# Sixty-Five Residues Against an EthD Domain: A Minibinder, Substitution by Substitution

A lone tryptophan is the landmark of this site on the EthD domain-containing protein from a Dehalococcoidia bacterium. Around it lie helices, proline-bearing loops and a stretch of strand. All structures and effects on binding here are a model's informed guesses, not measurements.

Target: MAGPTGRAILIVTTDPSPEWEDELNRWYDEEHIIDELERVPGVVSARRFVSAPQVRDAVFGDRAAPAVFPHYLAIFELETEDVLHSPEYQAFMNNPTEWGRRVVPNVPLSVLVYRQIYPEQGFATRG

Starting binder: GEEEREAAEADLVEKMTEMVRRVLDAHGGLSDADVAQLRINSRVLAMYYGLVNDDLIDSVIKEAA

Computed backbone of the complex, before any changes:
């Protein structure tokens, strides 16, 4: 069954030290993503990724300058970027769990928001 | 209590300062876009402390730069 598709993404990168890596991953997978999907209308889907620098280097090596990659990246698909202004999202972010309050201050993070421009909706796929 | 809040605020300031300095170090300075991004990231962090204060965030970014 296909879920709805969104028109924006929220990207959260994290770069935990070794001592915080397992706790960050457990918190994200077992609590944070589930809570966000359950409590915030307009969050369509969520996926987490780990960096693959060896593949990047093997394929793109000399043609790309090395970049510092955060070790983990989460992509939240949103109906629109206005979901982030919603009362439900604000309540979600303003009322973190005890677990989140312990983990997040100890992990470097960044937050990016992008709006889809092509295609105007859905995905470009092979025909 | 008040002592716990003051300690939490001090820790938040330390963490925000570290975040700014990581960007400074990686980019060799702070563009206007870097500052805008740091405000966003700092606000997220402050939410987890329960201490969102945009004036504090702006002052920390200015002083750490």
């Amino acid at each position: 069954m296909a879920g709805p598709t969104g028109r924006a993404i929220l990207i959260v990168t994290t770069d935990p030290s070794p001592e915080w890596e397992d706790e960050l991953n457990r918190w994200y997978d077992e609590e944070h993503i589930i809570d966000e999907l359950e409590r915030v209308p307009g969050v369509v889907s969520a996926r987490r990724f780990v960096s693959a620098p060896q593949v990047r280097d093997a394929v793109f090596g000399d043609r790309a300058a090395p970049a510092v990659f955060p070790h983990y990246l989460a992509i939240f698909e949103l109906e629109t970027e206005d979901v982030l202004h919603s009362p439900e999202y604000q309540a979600f972010m303003n009322n973190p769990t005890e677990w989140g309050r312990r983990v997040v201050p100890n992990v470097p993070l960044s937050v990016l928001v992008y709006r889809q421009i092509y295609p105007e909706q859905g995905f470009a796929t092979r025909g | 209590g008040e002592e716990e809040r003051e300690a939490a605020e001090a820790d938040l300031v330390e963490k925000m300062t570290e975040m700014v300095r990581r960007v400074l170090d990686a980019h060799g300075g702070l563009s206007d876009a870097d500052v805008a991004q740091l405000r966003i990231n700092s606000r997220v962090l402050a939410m987890y402390y329960g201490l969102v204060n945009d004036d504090l965030i702006d002052s920390v970014i200015k002083e750490a730069a």

The binder's second helix makes most of the contacts, stretching from the target's strand at Ser110 and Val111 to a hydrophobic patch around the target's Trp27. Its first helix touches the target's Pro105 and Pro108. Every substitution is in the binder, and each variant is compared with the working design, the best so far.

## p.Arg22Leu/p.Tyr48Thr

Problem: What does p.Arg22Leu/p.Tyr48Thr, one substitution in each helix, do?

Solution: The variant is predicted to bind far more weakly, with no reliable pose. Binder Arg22 lay against target Pro108, while Tyr48 touched target Trp27, Met93, Pro96, Gly100 and Val104. Threonine is probably too short to cover that patch, though either substitution could be responsible.

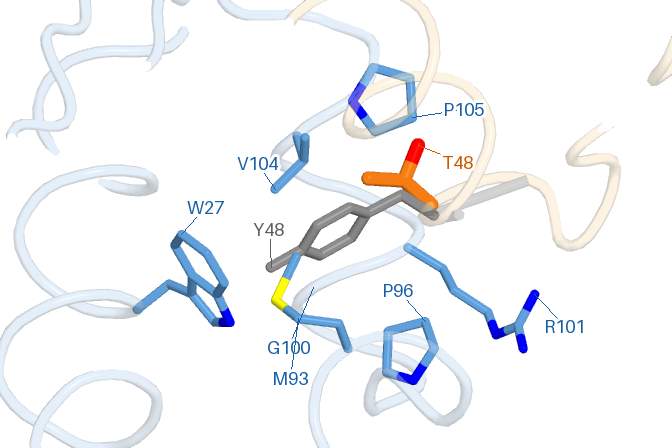
p.Tyr48Thr overlaid on the earlier pose, with the old side chain gray, the new one orange, and target residues including Trp27, Pro96 and Val104 blue. Each close-up shows one of several predicted models, with close polar atoms joined by dashes; the description keeps to bonds found in a majority of the models.

## p.Lys15Glu/p.Met47Leu

Problem: How does the binder respond to p.Lys15Glu/p.Met47Leu?

Solution: Predicted binding falls sharply, and the model cannot place the binder with confidence. Binder Lys15 rested on target Pro105, and Met47 on target Met93. Glutamate reverses a charge and leucine trades a flexible chain for a branched one, but the contacts do not show which matters.

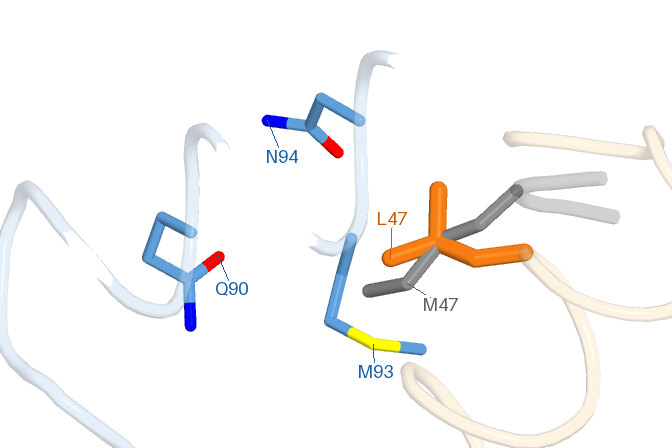
p.Met47Leu beside target Gln90, Met93 and Asn94.

## p.Gln37Asp/p.Asn41Trp

Problem: What happens when p.Gln37Asp/p.Asn41Trp replaces two amides in the second helix?

Solution: It greatly underperforms in silico, without a trustworthy pose. Both binder amides hydrogen-bonded to the backbone of target Val111, and Asn41 also touched target Ser110. Such bonds need precise geometry, which a shorter aspartate or a bulky tryptophan could upset.

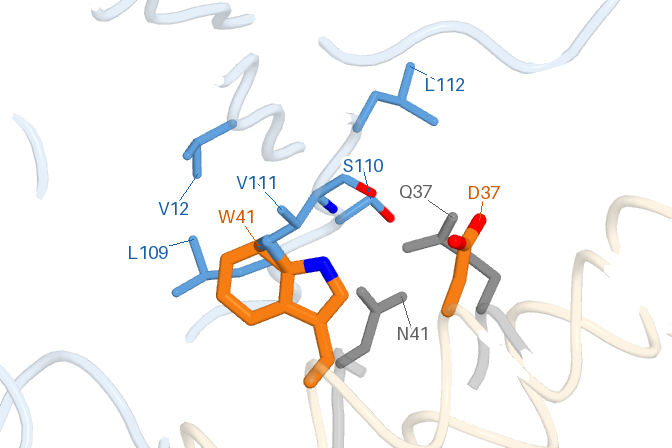
p.Gln37Asp/p.Asn41Trp near target Leu109, Ser110, Val111 and Leu112.

## p.Asn41Asp/p.Met47Tyr

Problem: How does p.Asn41Asp/p.Met47Tyr fare?

Solution: Predicted binding is improved, and this becomes the working design. Binder Asp41, nearly the same shape as asparagine, keeps the bond to target Val111's backbone. Both it and binder Gln37 now hydrogen-bond to target Ser110, whose hydroxyl is a natural partner for a carboxylate. Tyr47's broad ring touches target Asn94 as well as Met93.

Either gain might outweigh two lost contacts, binder Val44 with target Leu109 and binder Leu45 with target Pro105.

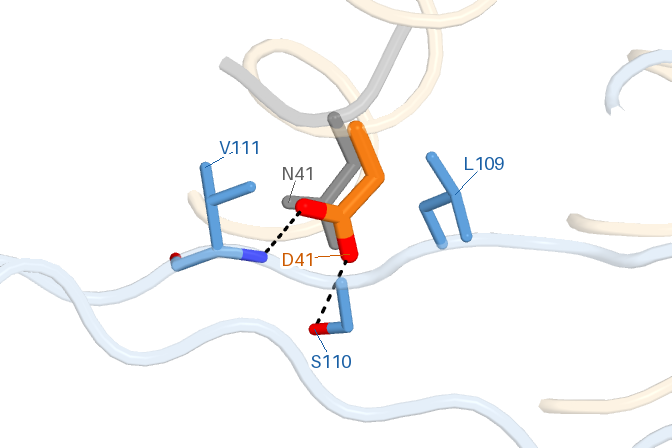
p.Asn41Asp alongside target Leu109, Ser110 and Val111.

## p.Gly1Ser/p.Leu45Met

Problem: What follows from p.Gly1Ser/p.Leu45Met, at the N-terminus and in the second helix?

Solution: This variant is predicted to bind worse. Neither glycine nor serine at binder position 1 touches the target steadily. Met45 reaches target Pro108 but gives up leucine's contact with target Val104, so the longer chain seems to relocate the packing without extending it.

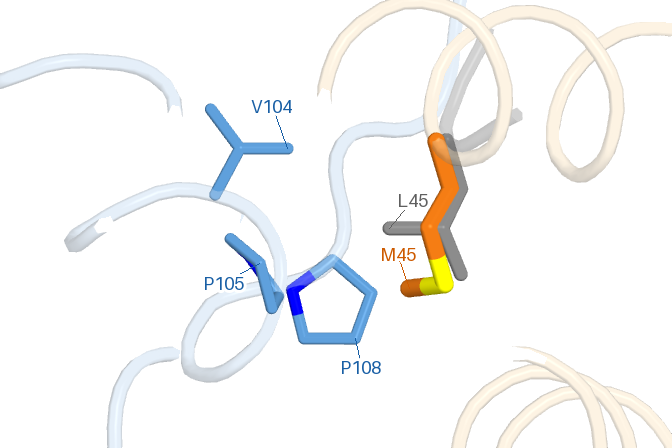
p.Leu45Met with target Val104, Pro105 and Pro108.

## p.Lys15Thr/p.Gln37Thr

Problem: What is the effect of two threonines, p.Lys15Thr/p.Gln37Thr?

Solution: The binder is much less likely to bind, by the model, and its placement is uncertain. Its Lys15 touched target Pro105, while Gln37 bonded to target Ser110 and the Val111 backbone. Threonine can hydrogen-bond but has little reach, and its branching is a poor fit for helices, a possible cost at both positions.

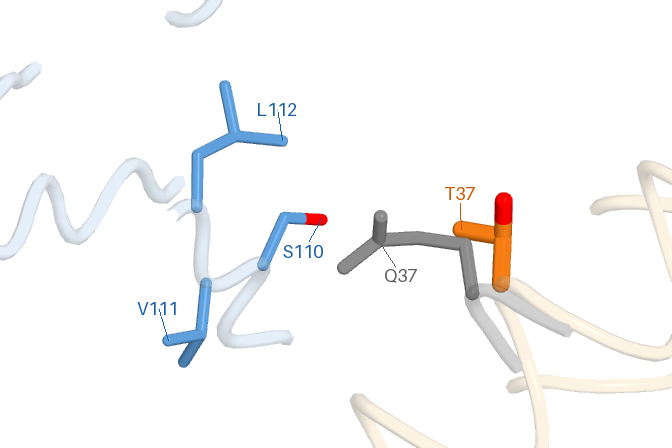
p.Gln37Thr near target Ser110, Val111 and Leu112.

## p.Ile40Ala/p.Leu45Met

Problem: What does p.Ile40Ala/p.Leu45Met do to the second helix's fit?

Solution: It outperforms the working design in silico and takes its place. Binder Ala40 only grazes target Val111, as isoleucine did by this stage. Met45 now spans target Val104, Pro105 and Pro108, where leucine touched only Val104, and binder Val44 regains target Leu109.

The same methionine appeared in a variant predicted to bind worse, so context seems to matter. Trimming position 40 may let the helix settle so that the flexible chain covers the whole nonpolar surface.

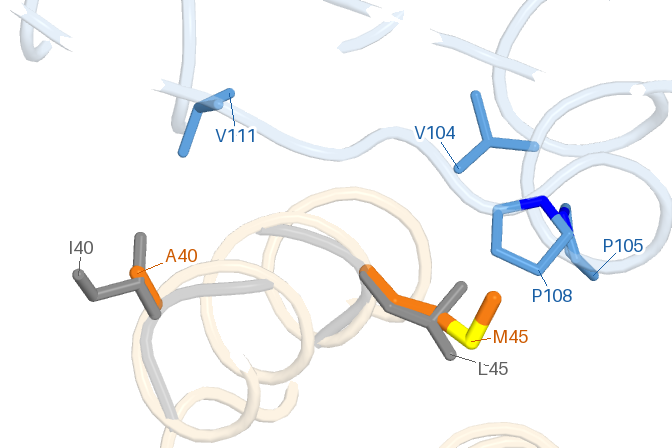
p.Ile40Ala/p.Leu45Met with target Val104, Pro105, Pro108 and Val111.

## p.Lys15His/p.Tyr48Leu

Problem: How does p.Lys15His/p.Tyr48Leu compare?

Solution: Predicted binding is greatly reduced, with no dependable pose. Binder Lys15 met target Pro105, and Tyr48 lay against target Trp27, Pro96, Gly100 and Val104. Leucine is hydrophobic but lacks a flat ring to lay against proline and glycine. That may matter, although the histidine could contribute too.

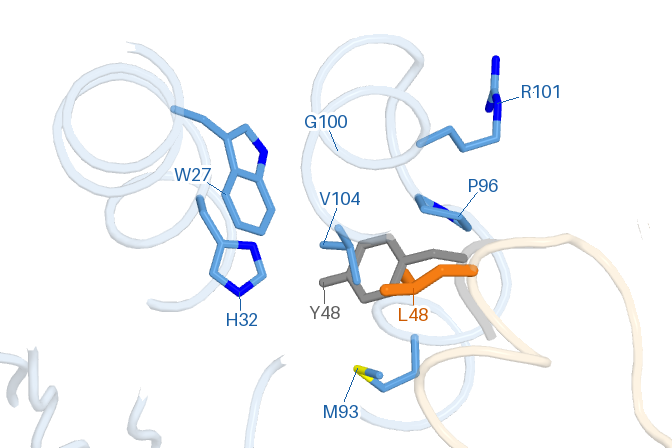
p.Tyr48Leu overlaid on the earlier pose, among target Trp27, Pro96, Gly100 and Val104.

## p.Asp41Tyr/p.Tyr47Phe

Problem: What comes of adding one tyrosine and removing another, p.Asp41Tyr/p.Tyr47Phe?

Solution: The model expects far weaker binding and finds no convincing pose. Binder Asp41 bonded to target Ser110 and the Val111 backbone, while Tyr47 touched target Met93 and Asn94. Phenylalanine removes only a hydroxyl, so the likelier problem is a large ring replacing the compact carboxylate at the strand.

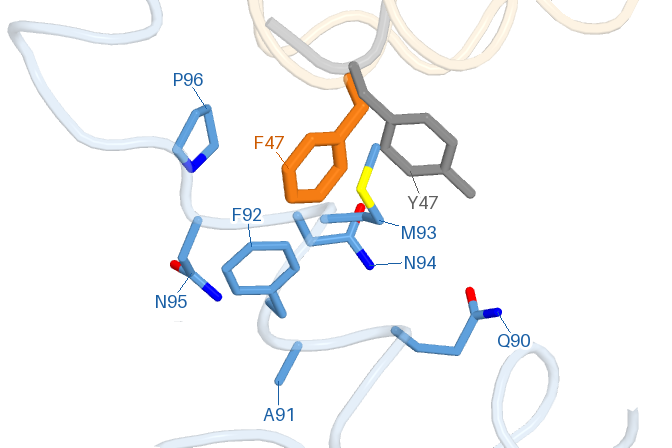
p.Tyr47Phe overlaid on the earlier pose, near target Gln90, Met93 and Asn94.

## p.Tyr47Asp/p.Tyr48Phe

Problem: What if both neighboring tyrosines change, in p.Tyr47Asp/p.Tyr48Phe?

Solution: The pair is predicted to bind far worse, leaving the pose unresolved. Binder Asp47 puts a charge where a ring covered target Met93 and Asn94, plausibly a poor trade beside methionine. Phe48 keeps the ring that faced target Trp27, and this pairing cannot tell us whether the missing hydroxyl matters.

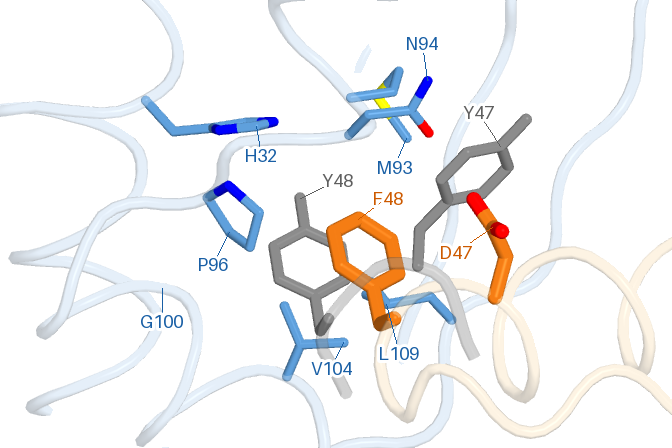
p.Tyr47Asp/p.Tyr48Phe near target Met93, Asn94, Pro96 and Val104.

## p.Gln37Tyr/p.Tyr48Asn

Problem: What happens when p.Gln37Tyr/p.Tyr48Asn exchanges amide and aromatic character along the second helix?

Solution: In silico it underperforms by a wide margin, and no pose is secure. Binder Tyr37 replaces the amide that bonded to target Ser110 and Val111. Asn48 offers a small polar group to the hydrophobic patch at target Trp27. Each looks mismatched to its surroundings.

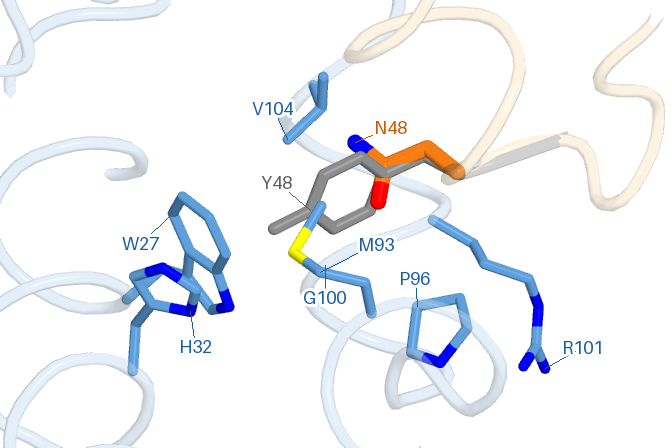
p.Tyr48Asn overlaid on the earlier pose, among target Trp27, Pro96, Gly100 and Val104.

## p.Lys15Ala/p.Tyr47Trp

Problem: How does p.Lys15Ala/p.Tyr47Trp, one smaller side chain and one larger, perform?

Solution: Predicted binding is reduced. Binder Ala15 loses lysine's contact with target Pro105. Trp47 still touches target Met93 and now hydrogen-bonds to target Asn94, where tyrosine simply packed, and binder Tyr48 picks up Met93. The lost contact may outweigh these gains, or tryptophan may fit less well. Lysine is evidently not essential for a modelled pose.

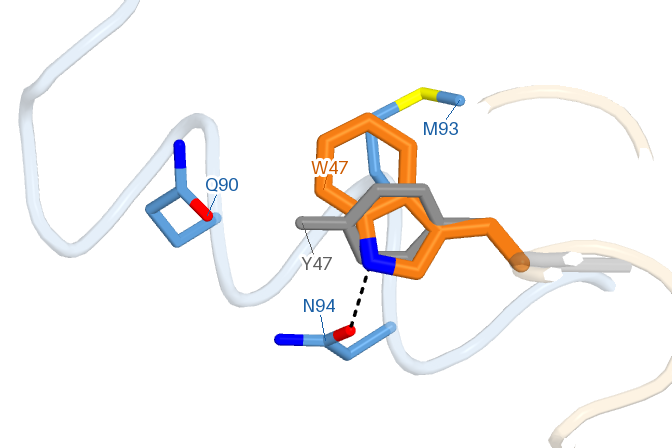
p.Tyr47Trp beside target Gln90, Met93 and Asn94.

## p.Met19Glu/p.Asp41Glu

Problem: What does a glutamate in each helix, p.Met19Glu/p.Asp41Glu, bring?

Solution: By the model, binding becomes far less likely and the pose is in doubt. Binder Met19 lay on target Pro108, a nonpolar ring with little to offer a charge. Glu41 keeps aspartate's charge, but its extra carbon may misalign the bonds to target Ser110 and Val111.

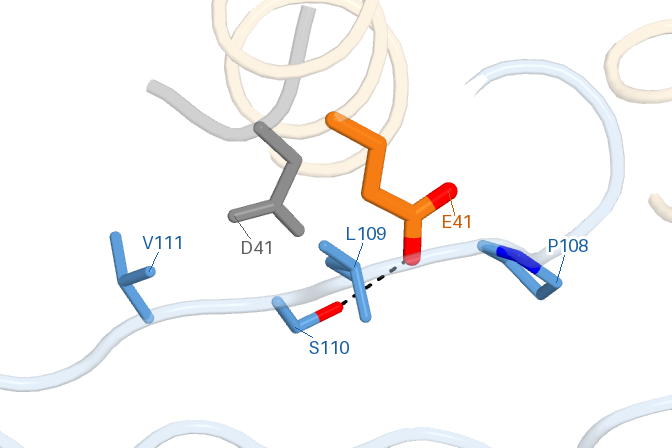
p.Asp41Glu near target Pro108, Leu109, Ser110 and Val111.

## p.Met19Gln/p.Tyr47Phe

Problem: How do the modest changes of p.Met19Gln/p.Tyr47Phe play out?

Solution: The variant is predicted to bind more weakly. Binder Gln19 only brushes target Pro108, and binder Met45 loses target Pro105. Phe47 keeps tyrosine's contacts with target Met93 and Asn94, so thinner packing on the prolines is the more apparent cost. Because a pose survives with Phe47, suspicion in p.Asp41Tyr/p.Tyr47Phe falls further on Tyr41.

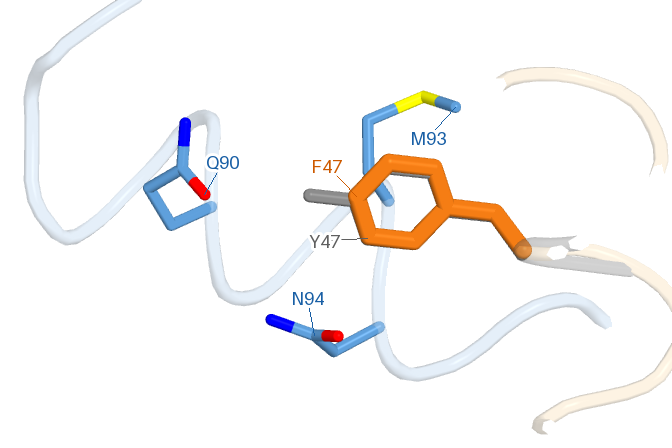
p.Tyr47Phe beside target Gln90, Met93 and Asn94.

## p.Gln37Gly/p.Tyr47Trp

Problem: What results from p.Gln37Gly/p.Tyr47Trp?

Solution: Predicted binding drops steeply, with no credible pose. Binder Trp47, replacing the tyrosine on target Met93 and Asn94, allowed a pose earlier, which points toward Gly37. Glycine has no side chain to bond with target Ser110 or Val111, and it tends to loosen helices.

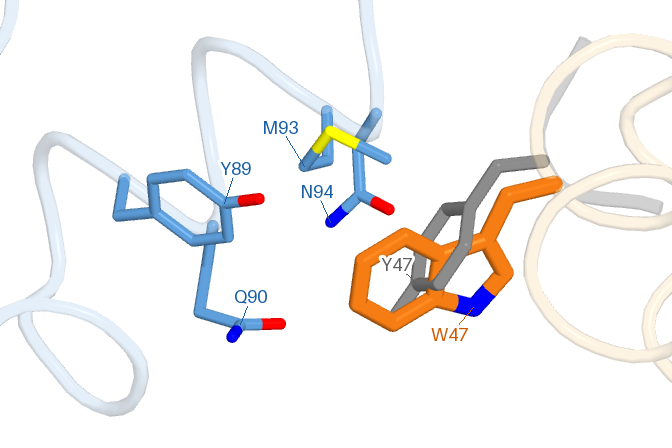
p.Tyr47Trp near target Tyr89, Gln90, Met93 and Asn94.

## p.Met19Val/p.Gln37Tyr

Problem: Where does p.Met19Val/p.Gln37Tyr leave the binder?

Solution: It is predicted to bind much worse, and the model settles on no firm placement. Binder Val19 may be too short to reach target Pro108 as methionine did. Tyr37 again removes the amide that bonded to the target strand, a plausible cause shared with its earlier appearance.

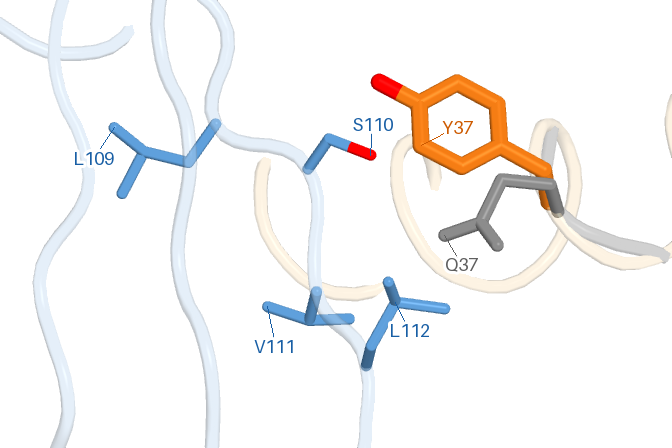
p.Gln37Tyr overlaid on the earlier pose, along target Leu109, Ser110, Val111 and Leu112.

## The resulting design

The best design overall carries p.Ile40Ala/p.Asn41Asp/p.Leu45Met/p.Met47Tyr. It far outperforms the starting binder in silico, with a confidently predicted interface.

Final binder: GEEEREAAEADLVEKMTEMVRRVLDAHGGLSDADVAQLRADSRVMAYYYGLVNDDLIDSVIKEAA

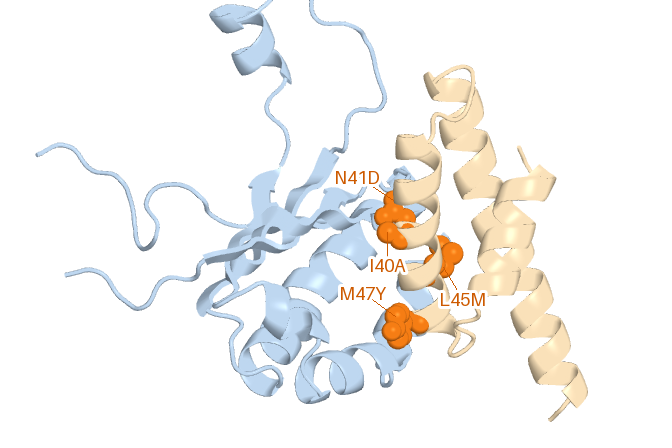
The final complex, with the target pale blue, the binder pale orange and side chains that differ from the start as orange spheres.

## What this target wants

Substitutions came in pairs, so these preferences are inferences.

At the target's Ser110 and Val111, the predictions favor precisely sized hydrogen-bonding groups: binder Gln37 and Asp41, with Asn41 also giving a pose. Every variant that replaced Gln37, or put something larger at 41, lost its reliable pose.

At the target's Trp27 patch, they favor binder Tyr48, which no replacement matched. Next door, an aromatic ring at binder position 47 suits target Met93 and Asn94, with tyrosine in the best design.

Across target Val104, Pro105, Pro108 and Leu109, they favor broad nonpolar packing from binder Met19, Val44 and Met45, the last accompanied by a small Ala40. Binder Lys15 and Tyr49 add contact with target Pro105.

The predictions argue against bulky rings at binder positions 37 and 41, short side chains at 15 and 48, and acidic groups facing the target's prolines or Met93.